User: The target is a protease inhibitor I42 family protein from Gammaproteobacteria, possibly just one domain of it, and the binder is a nanobody.

Target sequence: MSSRQMPFWVLQACLVTVAACAAKKPLPPAPEPMVVSADRSGADLALVPGQELVIRLPGNPTTGYRWSSFGPTEAVLIATRPAAYERDAGTSRRVGAGGFEIWRFVATRAGTAELRFEYRRPWETGVAPIQVVRYTVSVR

Starting nanobody: EVQLQASGGGLVQAGGSLRLSCAASRSISKVFEAGWYRQAPGKQRELVASIFSNGQTLYPDSVKGRFAISRDNAENTVYLQMNSLKPEDTAVYYCNTQTFSGRNFWGQGTQVTVSS

This is the structural model for those sequences.
Amino acid sequence: MSSRQMPFWVLQACLVTVAACAAKKPLPPAPEPMVVSADRSGADLALVPGQELVIRLPGNPTTGYRWSSFGPTEAVLIATRPAAYERDAGTSRRVGAGGFEIWRFVATRAGTAELRFEYRRPWETGVAPIQVVRYTVSVR
Amino acid sequence: EVQLQASGGGLVQAGGSLRLSCAASRSISKVFEAGWYRQAPGKQRELVASIFSNGQTLYPDSVKGRFAISRDNAENTVYLQMNSLKPEDTAVYYCNTQTFSGRNFWGQGTQVTVSS
């Protein structure tokens, strides 16, 4: 009666398979967008790379007033979508009811950038804006 | 830089119609807003019509239902159809585009005169 031993290379194949099956770490979840409004003017905003910044600026374009952007001062923020105007839901059918200009950016790399927005009638050169909103954005 | 050229103004009797055109030197699909403004002698310039990049339109009450703004991105042109014209509509009409950074570009004015 012959007994057959299992070949030694079968055990080594299992060890190699276990090492090759080492799991990759799961990707972290995407950062939530940071949403700020004009009442946060002067704030220091802390973002991480890949994080979206959404700025909601109150406005009424039927008055002729518009927001203008000055910045970002550094390429650490890039505009991701065209700015949009959204009417207030409760007054959407009335001319002059107002709403928000929505400005969207994404943080691309570490650094600091400044954003400045001015609310003015664009044909009035030499006239001070009626509202100024500023942010300092730090990306880590 | 965007250069705008407005045309189509003229003399028309009350109740008549005109169509204004604003040709852009660059694609208008990349602007946030295109619009028409007017300025009568001794008055401030006022909004007449706006069209946003998402197709939304806005009009003041004084022209709502009578004027219609549209755009043709393939022709880089913004239009203002003006119907049921009144003597109060007499003004120089200016077209404008605003970029997504908030920069504004203005066309030369075109005179619209509505006789009674």

Where is the binding site?

Expert: All structures and binding outcomes here are computed, not measured. The site includes target strand residues R66, S68, S69 and Y85, with loop residues P82, P122 and W123. Numbering is sequential along each chain and follows no antibody scheme.

User: Each step changes the best design so far. Do F to H at position 32 and E to R at position 33 strengthen or weaken the complex?

Expert: They weaken the predicted complex and are dropped. In CDR1, F32 lies against target A83 and E33 forms a salt bridge with target R66. The variant cannot be placed reliably. Repulsion between arginines is plausible, but either change could be responsible.

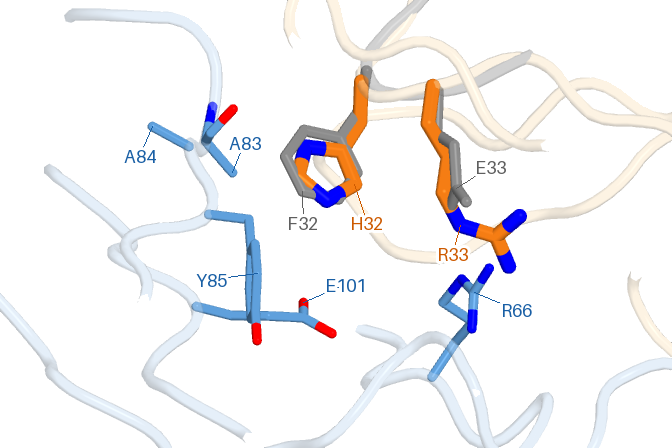
F to H at position 32 and E to R at position 33, overlaid on the earlier pose near target R66 and A83, with old side chains gray, new ones orange and target residues blue. Throughout, dashed lines are the polar contacts of just the one model drawn; the text follows the consensus of the predictions, so the two can differ.

User: Is the binder worse after S to L at position 53?

Expert: No, it is predicted to bind about the same. This CDR2 serine grazes target P82, and leucine's closer packing brings no evident benefit. Serine stays.

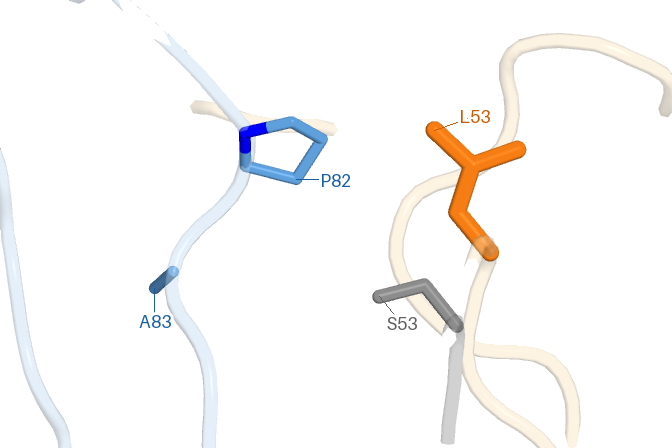
S to L at position 53, beside target P82 and A83.

User: Is Q to Y at position 56 a gain, a loss or neutral?

Expert: A predicted loss, so glutamine stays. It brushes target Y85 from CDR2, while the tyrosine variant has no dependable pose, leaving the cause unclear.

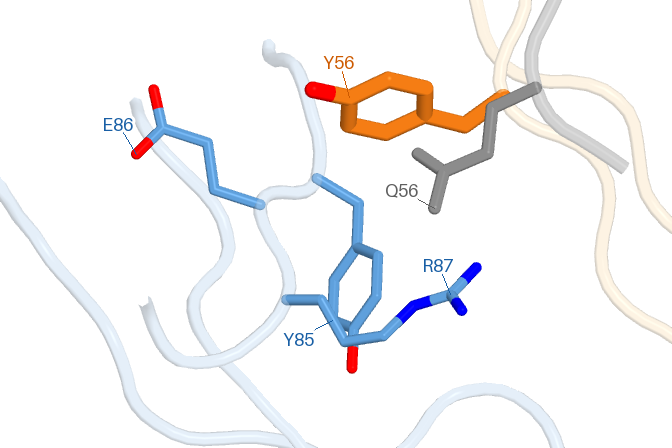
Q to Y at position 56, near target Y85, E86 and R87.

User: Would S to Y at position 101 disrupt binding?

Expert: No, it enhances predicted binding and is kept. This CDR3 residue retains its backbone hydrogen bond with target S69, adds packing against target P72, A79 and F105, and hydrogen-bonds to the A79 backbone. Covering that nonpolar patch probably outweighs binder F100 losing contact with target P82.

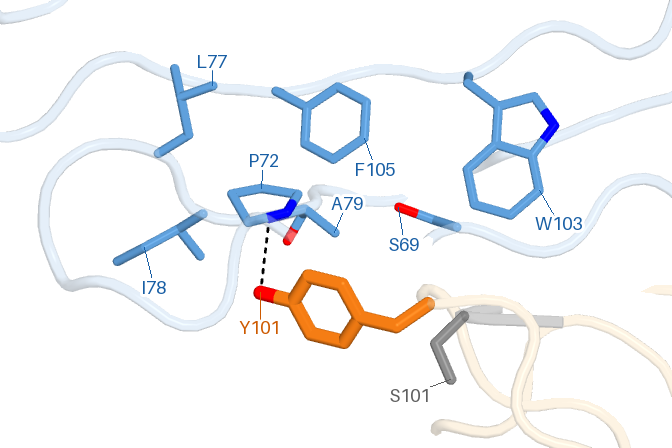
S to Y at position 101, among target S69, P72, A79 and F105.

User: With E to W at position 33 and Y to T at position 101, is binding increased, decreased or unchanged?

Expert: Essentially unchanged in the prediction, so neither is kept. Tryptophan rests on target R66 without the salt bridge, and threonine gives up tyrosine's packing and hydrogen bonds. Other hydrogen bonds also go, but new packing against target W103, P82 and A84 may compensate.

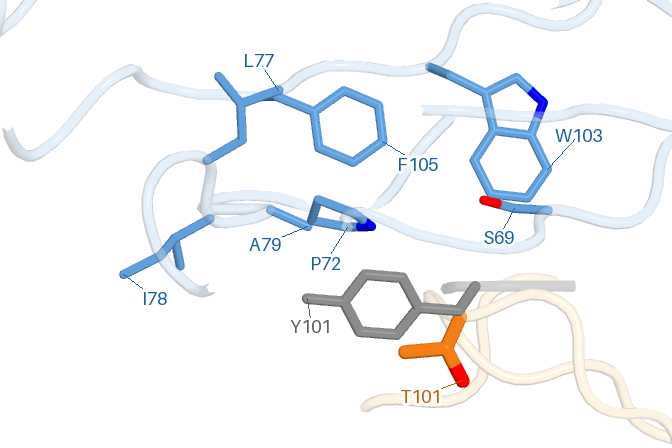
Y to T at position 101, near target S69, P72 and F105.

User: Does Y to W at position 101 leave affinity intact?

Expert: Yes, predicted affinity is intact. Tryptophan loses target A79 but preserves the contacts with S69, P72 and F105, suggesting another aromatic ring can serve. Tyrosine stays.

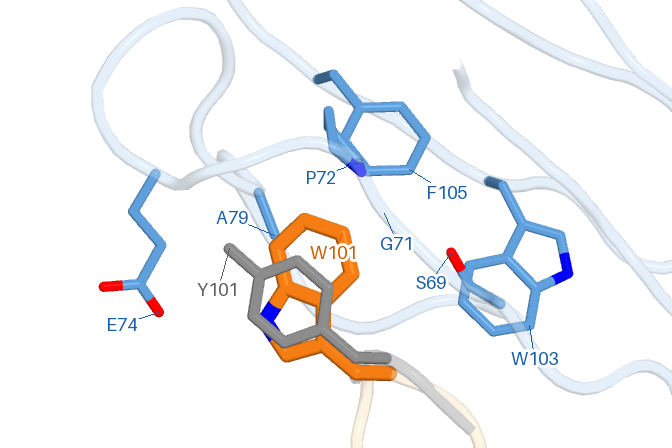
Y to W at position 101, near target P72, A79 and F105.

User: Do F to S at position 100 and Y to N at position 101 strengthen or weaken the complex?

Expert: Neither, as modelled, and both are set aside. Serine keeps phenylalanine's contact with target R81, while asparagine leaves the nonpolar patch and only skims target S69 and W103. The contacts do not explain why this is tolerated.

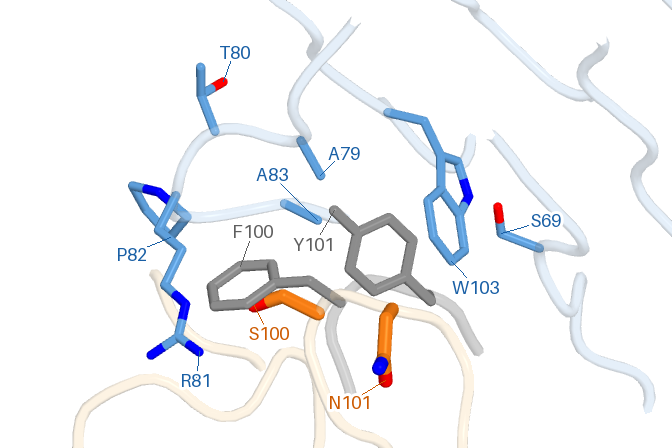
F to S at position 100 and Y to N at position 101, near target S69, R81 and W103.

User: Is the binder worse after Y to E at position 101?

Expert: Yes, it is predicted to bind worse, so tyrosine stays. Its packing and hydrogen bonds give way to faint contact with target S69 and G71, and binder G102 loses its hydrogen bond to target S68. A charge probably suits this largely nonpolar patch poorly.

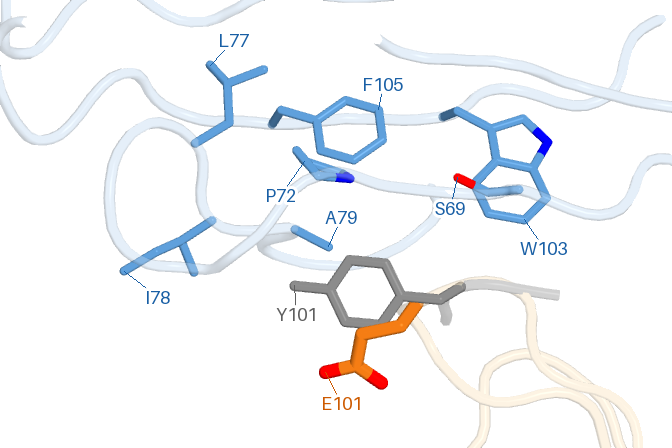
Y to E at position 101, near target S69, P72 and F105.

User: How would you label L to F at position 58 with F to W at position 100: gain, loss or neutral?

Expert: Neutral for predicted binding, so neither carries forward. In CDR2, residue 58 extends from target P61 to T62, Y85 and R87, while residue 100 spreads from target R81 across A79 to P82. Lost hydrogen bonds to target R66, S69 and R121 may offset the extra packing.

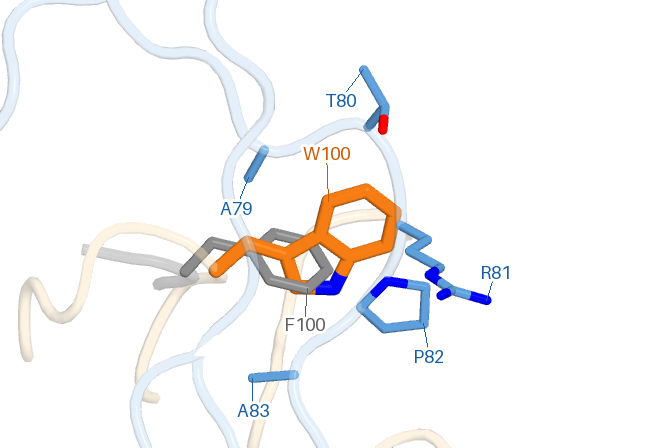
F to W at position 100, along target A79 to A83.

User: Would N to Y at position 54 disrupt binding?

Expert: Yes, predicted binding is severely disrupted, and asparagine stays. It lightly touches target P82 and A84 from CDR2, whereas the variant finds no convincing placement. A bulky ring may not fit this part of the loop.

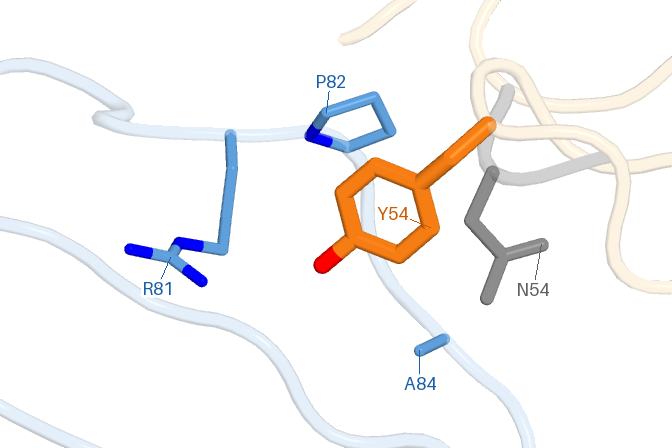
N to Y at position 54, near target R81, P82 and A84.

User: Does E to M at position 33 leave binding increased, decreased or unchanged?

Expert: Increased, by prediction, and methionine is kept. It still lies against target R66, although the salt bridge and some hydrogen bonds elsewhere vanish. Binder F32, F52 and S53 gain packing with target W103, A84 and P82 respectively, so a better overall fit may be the reason.

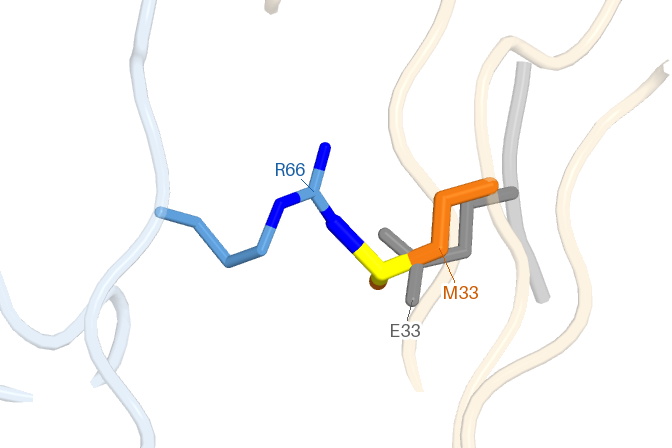
E to M at position 33, beside target R66.

User: Do Q to I at position 56 and F to L at position 100 leave affinity intact?

Expert: Predicted affinity actually increases, and both are kept. Residue 56 still meets target Y85, residue 100 still meets target A79, R81 and P82, and binder F32 loses packing. These contacts neither explain the gain nor show which change matters.

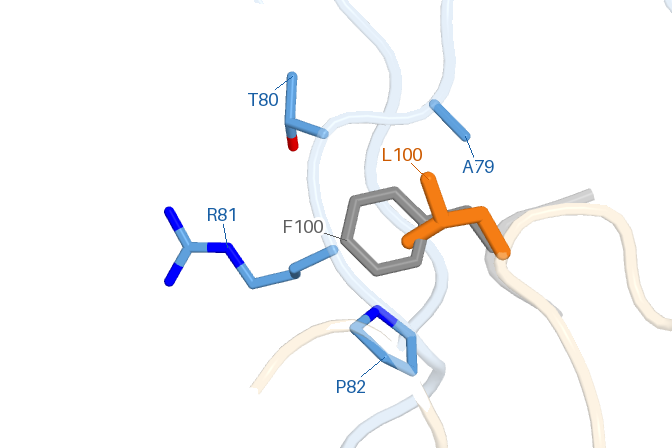
F to L at position 100, along target A79 to P82.

User: Do F to I at position 52 and N to L at position 104 strengthen or weaken the complex?

Expert: They greatly weaken the modelled complex and are dropped. F52 in CDR2 nestles among target P61, R66, A84, Y85 and E101, while N104 in CDR3 grazes target S68 and P122. Losing the ring seems costly, but the variant has no reliable pose and neither change is isolated.

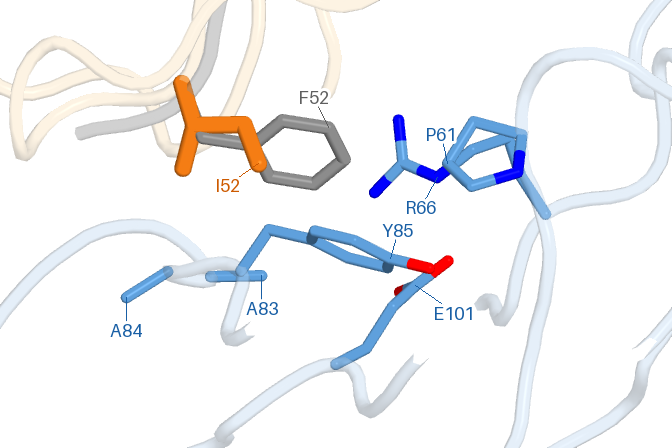
F to I at position 52, overlaid on the earlier pose near target P61, R66 and Y85.

User: Is the binder worse after N to L at position 54?

Expert: Yes, its predicted binding is far worse, so asparagine stays. By now it packs against target A84 and hydrogen-bonds to the Y85 backbone. Leucine's side chain cannot make that bond, which may be why the binder shifts to a different pose, with leucine just reaching target I130 and Q131.

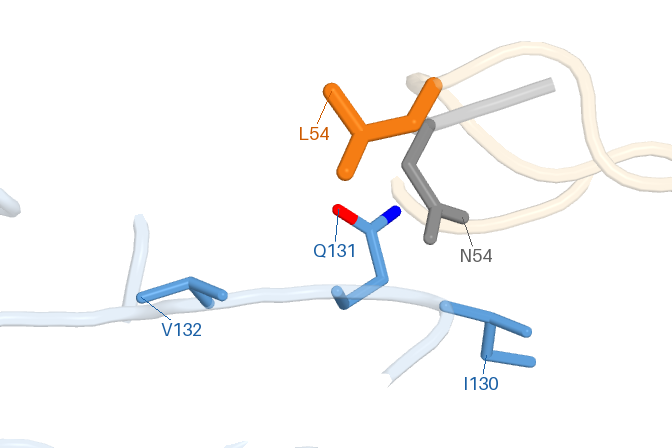
N to L at position 54, with the old binder overlaid on the new pose near target I130, Q131 and V132.

User: Is S to Y at position 50 with N to D at position 104 a gain, a loss or neutral?

Expert: A predicted gain, and both are kept. In CDR2, serine only brushes target P61, whereas tyrosine packs against and hydrogen-bonds to target R66. Aspartate turns glancing contacts into a hydrogen bond with target S68 and packing against P122, and adds a salt bridge to R66. Binder F52 and Q98 lose contacts with that arginine, but its new partners may suit it better. Either change could drive the gain.

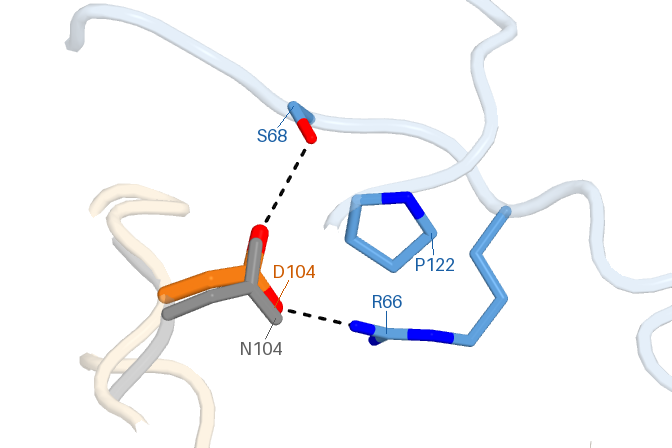
N to D at position 104, among target R66, S68 and P122.

User: Would D to E at position 104 disrupt binding?

Expert: No, predicted binding looks undisturbed. The longer acid keeps the same contacts with target R66, S68 and P122, though binder G102 loses a backbone hydrogen bond with target S69. Aspartate stays.

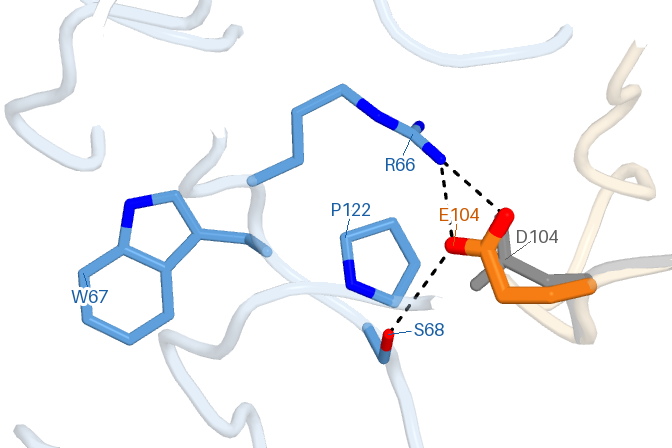
D to E at position 104, among target R66, S68 and P122.

User: How would you classify binding after F to L at position 52 and Y to N at position 101: increased, decreased or unchanged?

Expert: Sharply decreased in the prediction, so both are dropped. The changes remove the rings facing target P61 and Y85 and target P72 and F105, and no trustworthy pose emerges. Asparagine at 101 is tolerated in an earlier pairing, which points toward position 52 without proving it.

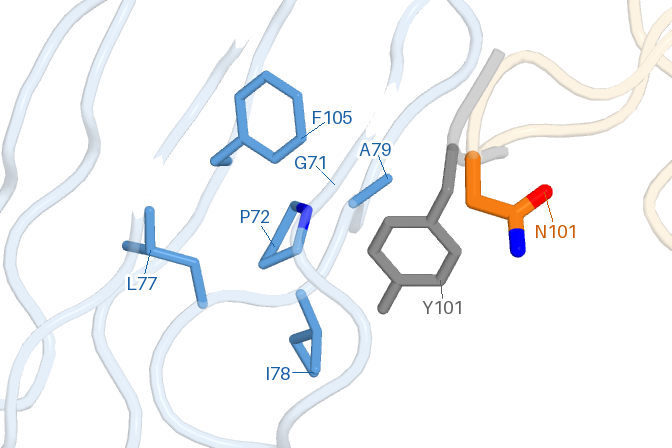
Y to N at position 101, near target P72, A79 and F105.

User: Which design is best overall?

Expert: The one carrying M33, Y50, I56, L100, Y101 and D104. It is predicted to bind far better than the start, with a confidently modelled interface.

Final sequence: EVQLQASGGGLVQAGGSLRLSCAASRSISKVFMAGWYRQAPGKQRELVAYIFSNGITLYPDSVKGRFAISRDNAENTVYLQMNSLKPEDTAVYYCNTQTLYGRDFWGQGTQVTVSS

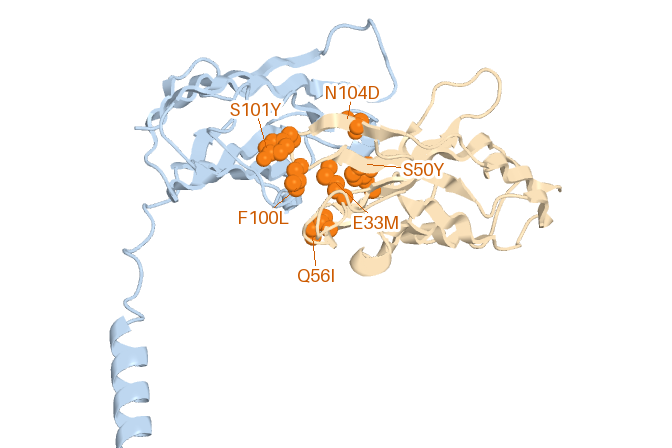
The final complex, with the target pale blue, the binder pale orange and side chains that differ from the start as orange spheres.

User: What does this target want from a binder?

Expert: Around target R66, the predictions favor tyrosine at binder position 50 together with an acid at 104, and methionine over glutamate at 33. They favor an aromatic ring at 101 for the patch around target P72 and F105, although smaller neutral residues pass in some pairings. Aliphatic side chains at 56 and 100 are favored as a pair. Binder F52 and N54 hold the region around target A84 and Y85, while framework Y37, R45 and W106 meet target W123.

The predictions argue against bulky replacements for N54, tyrosine at 56, glutamate at 101, histidine at 32 combined with arginine at 33, and probably any aliphatic substitute for the ring at 52.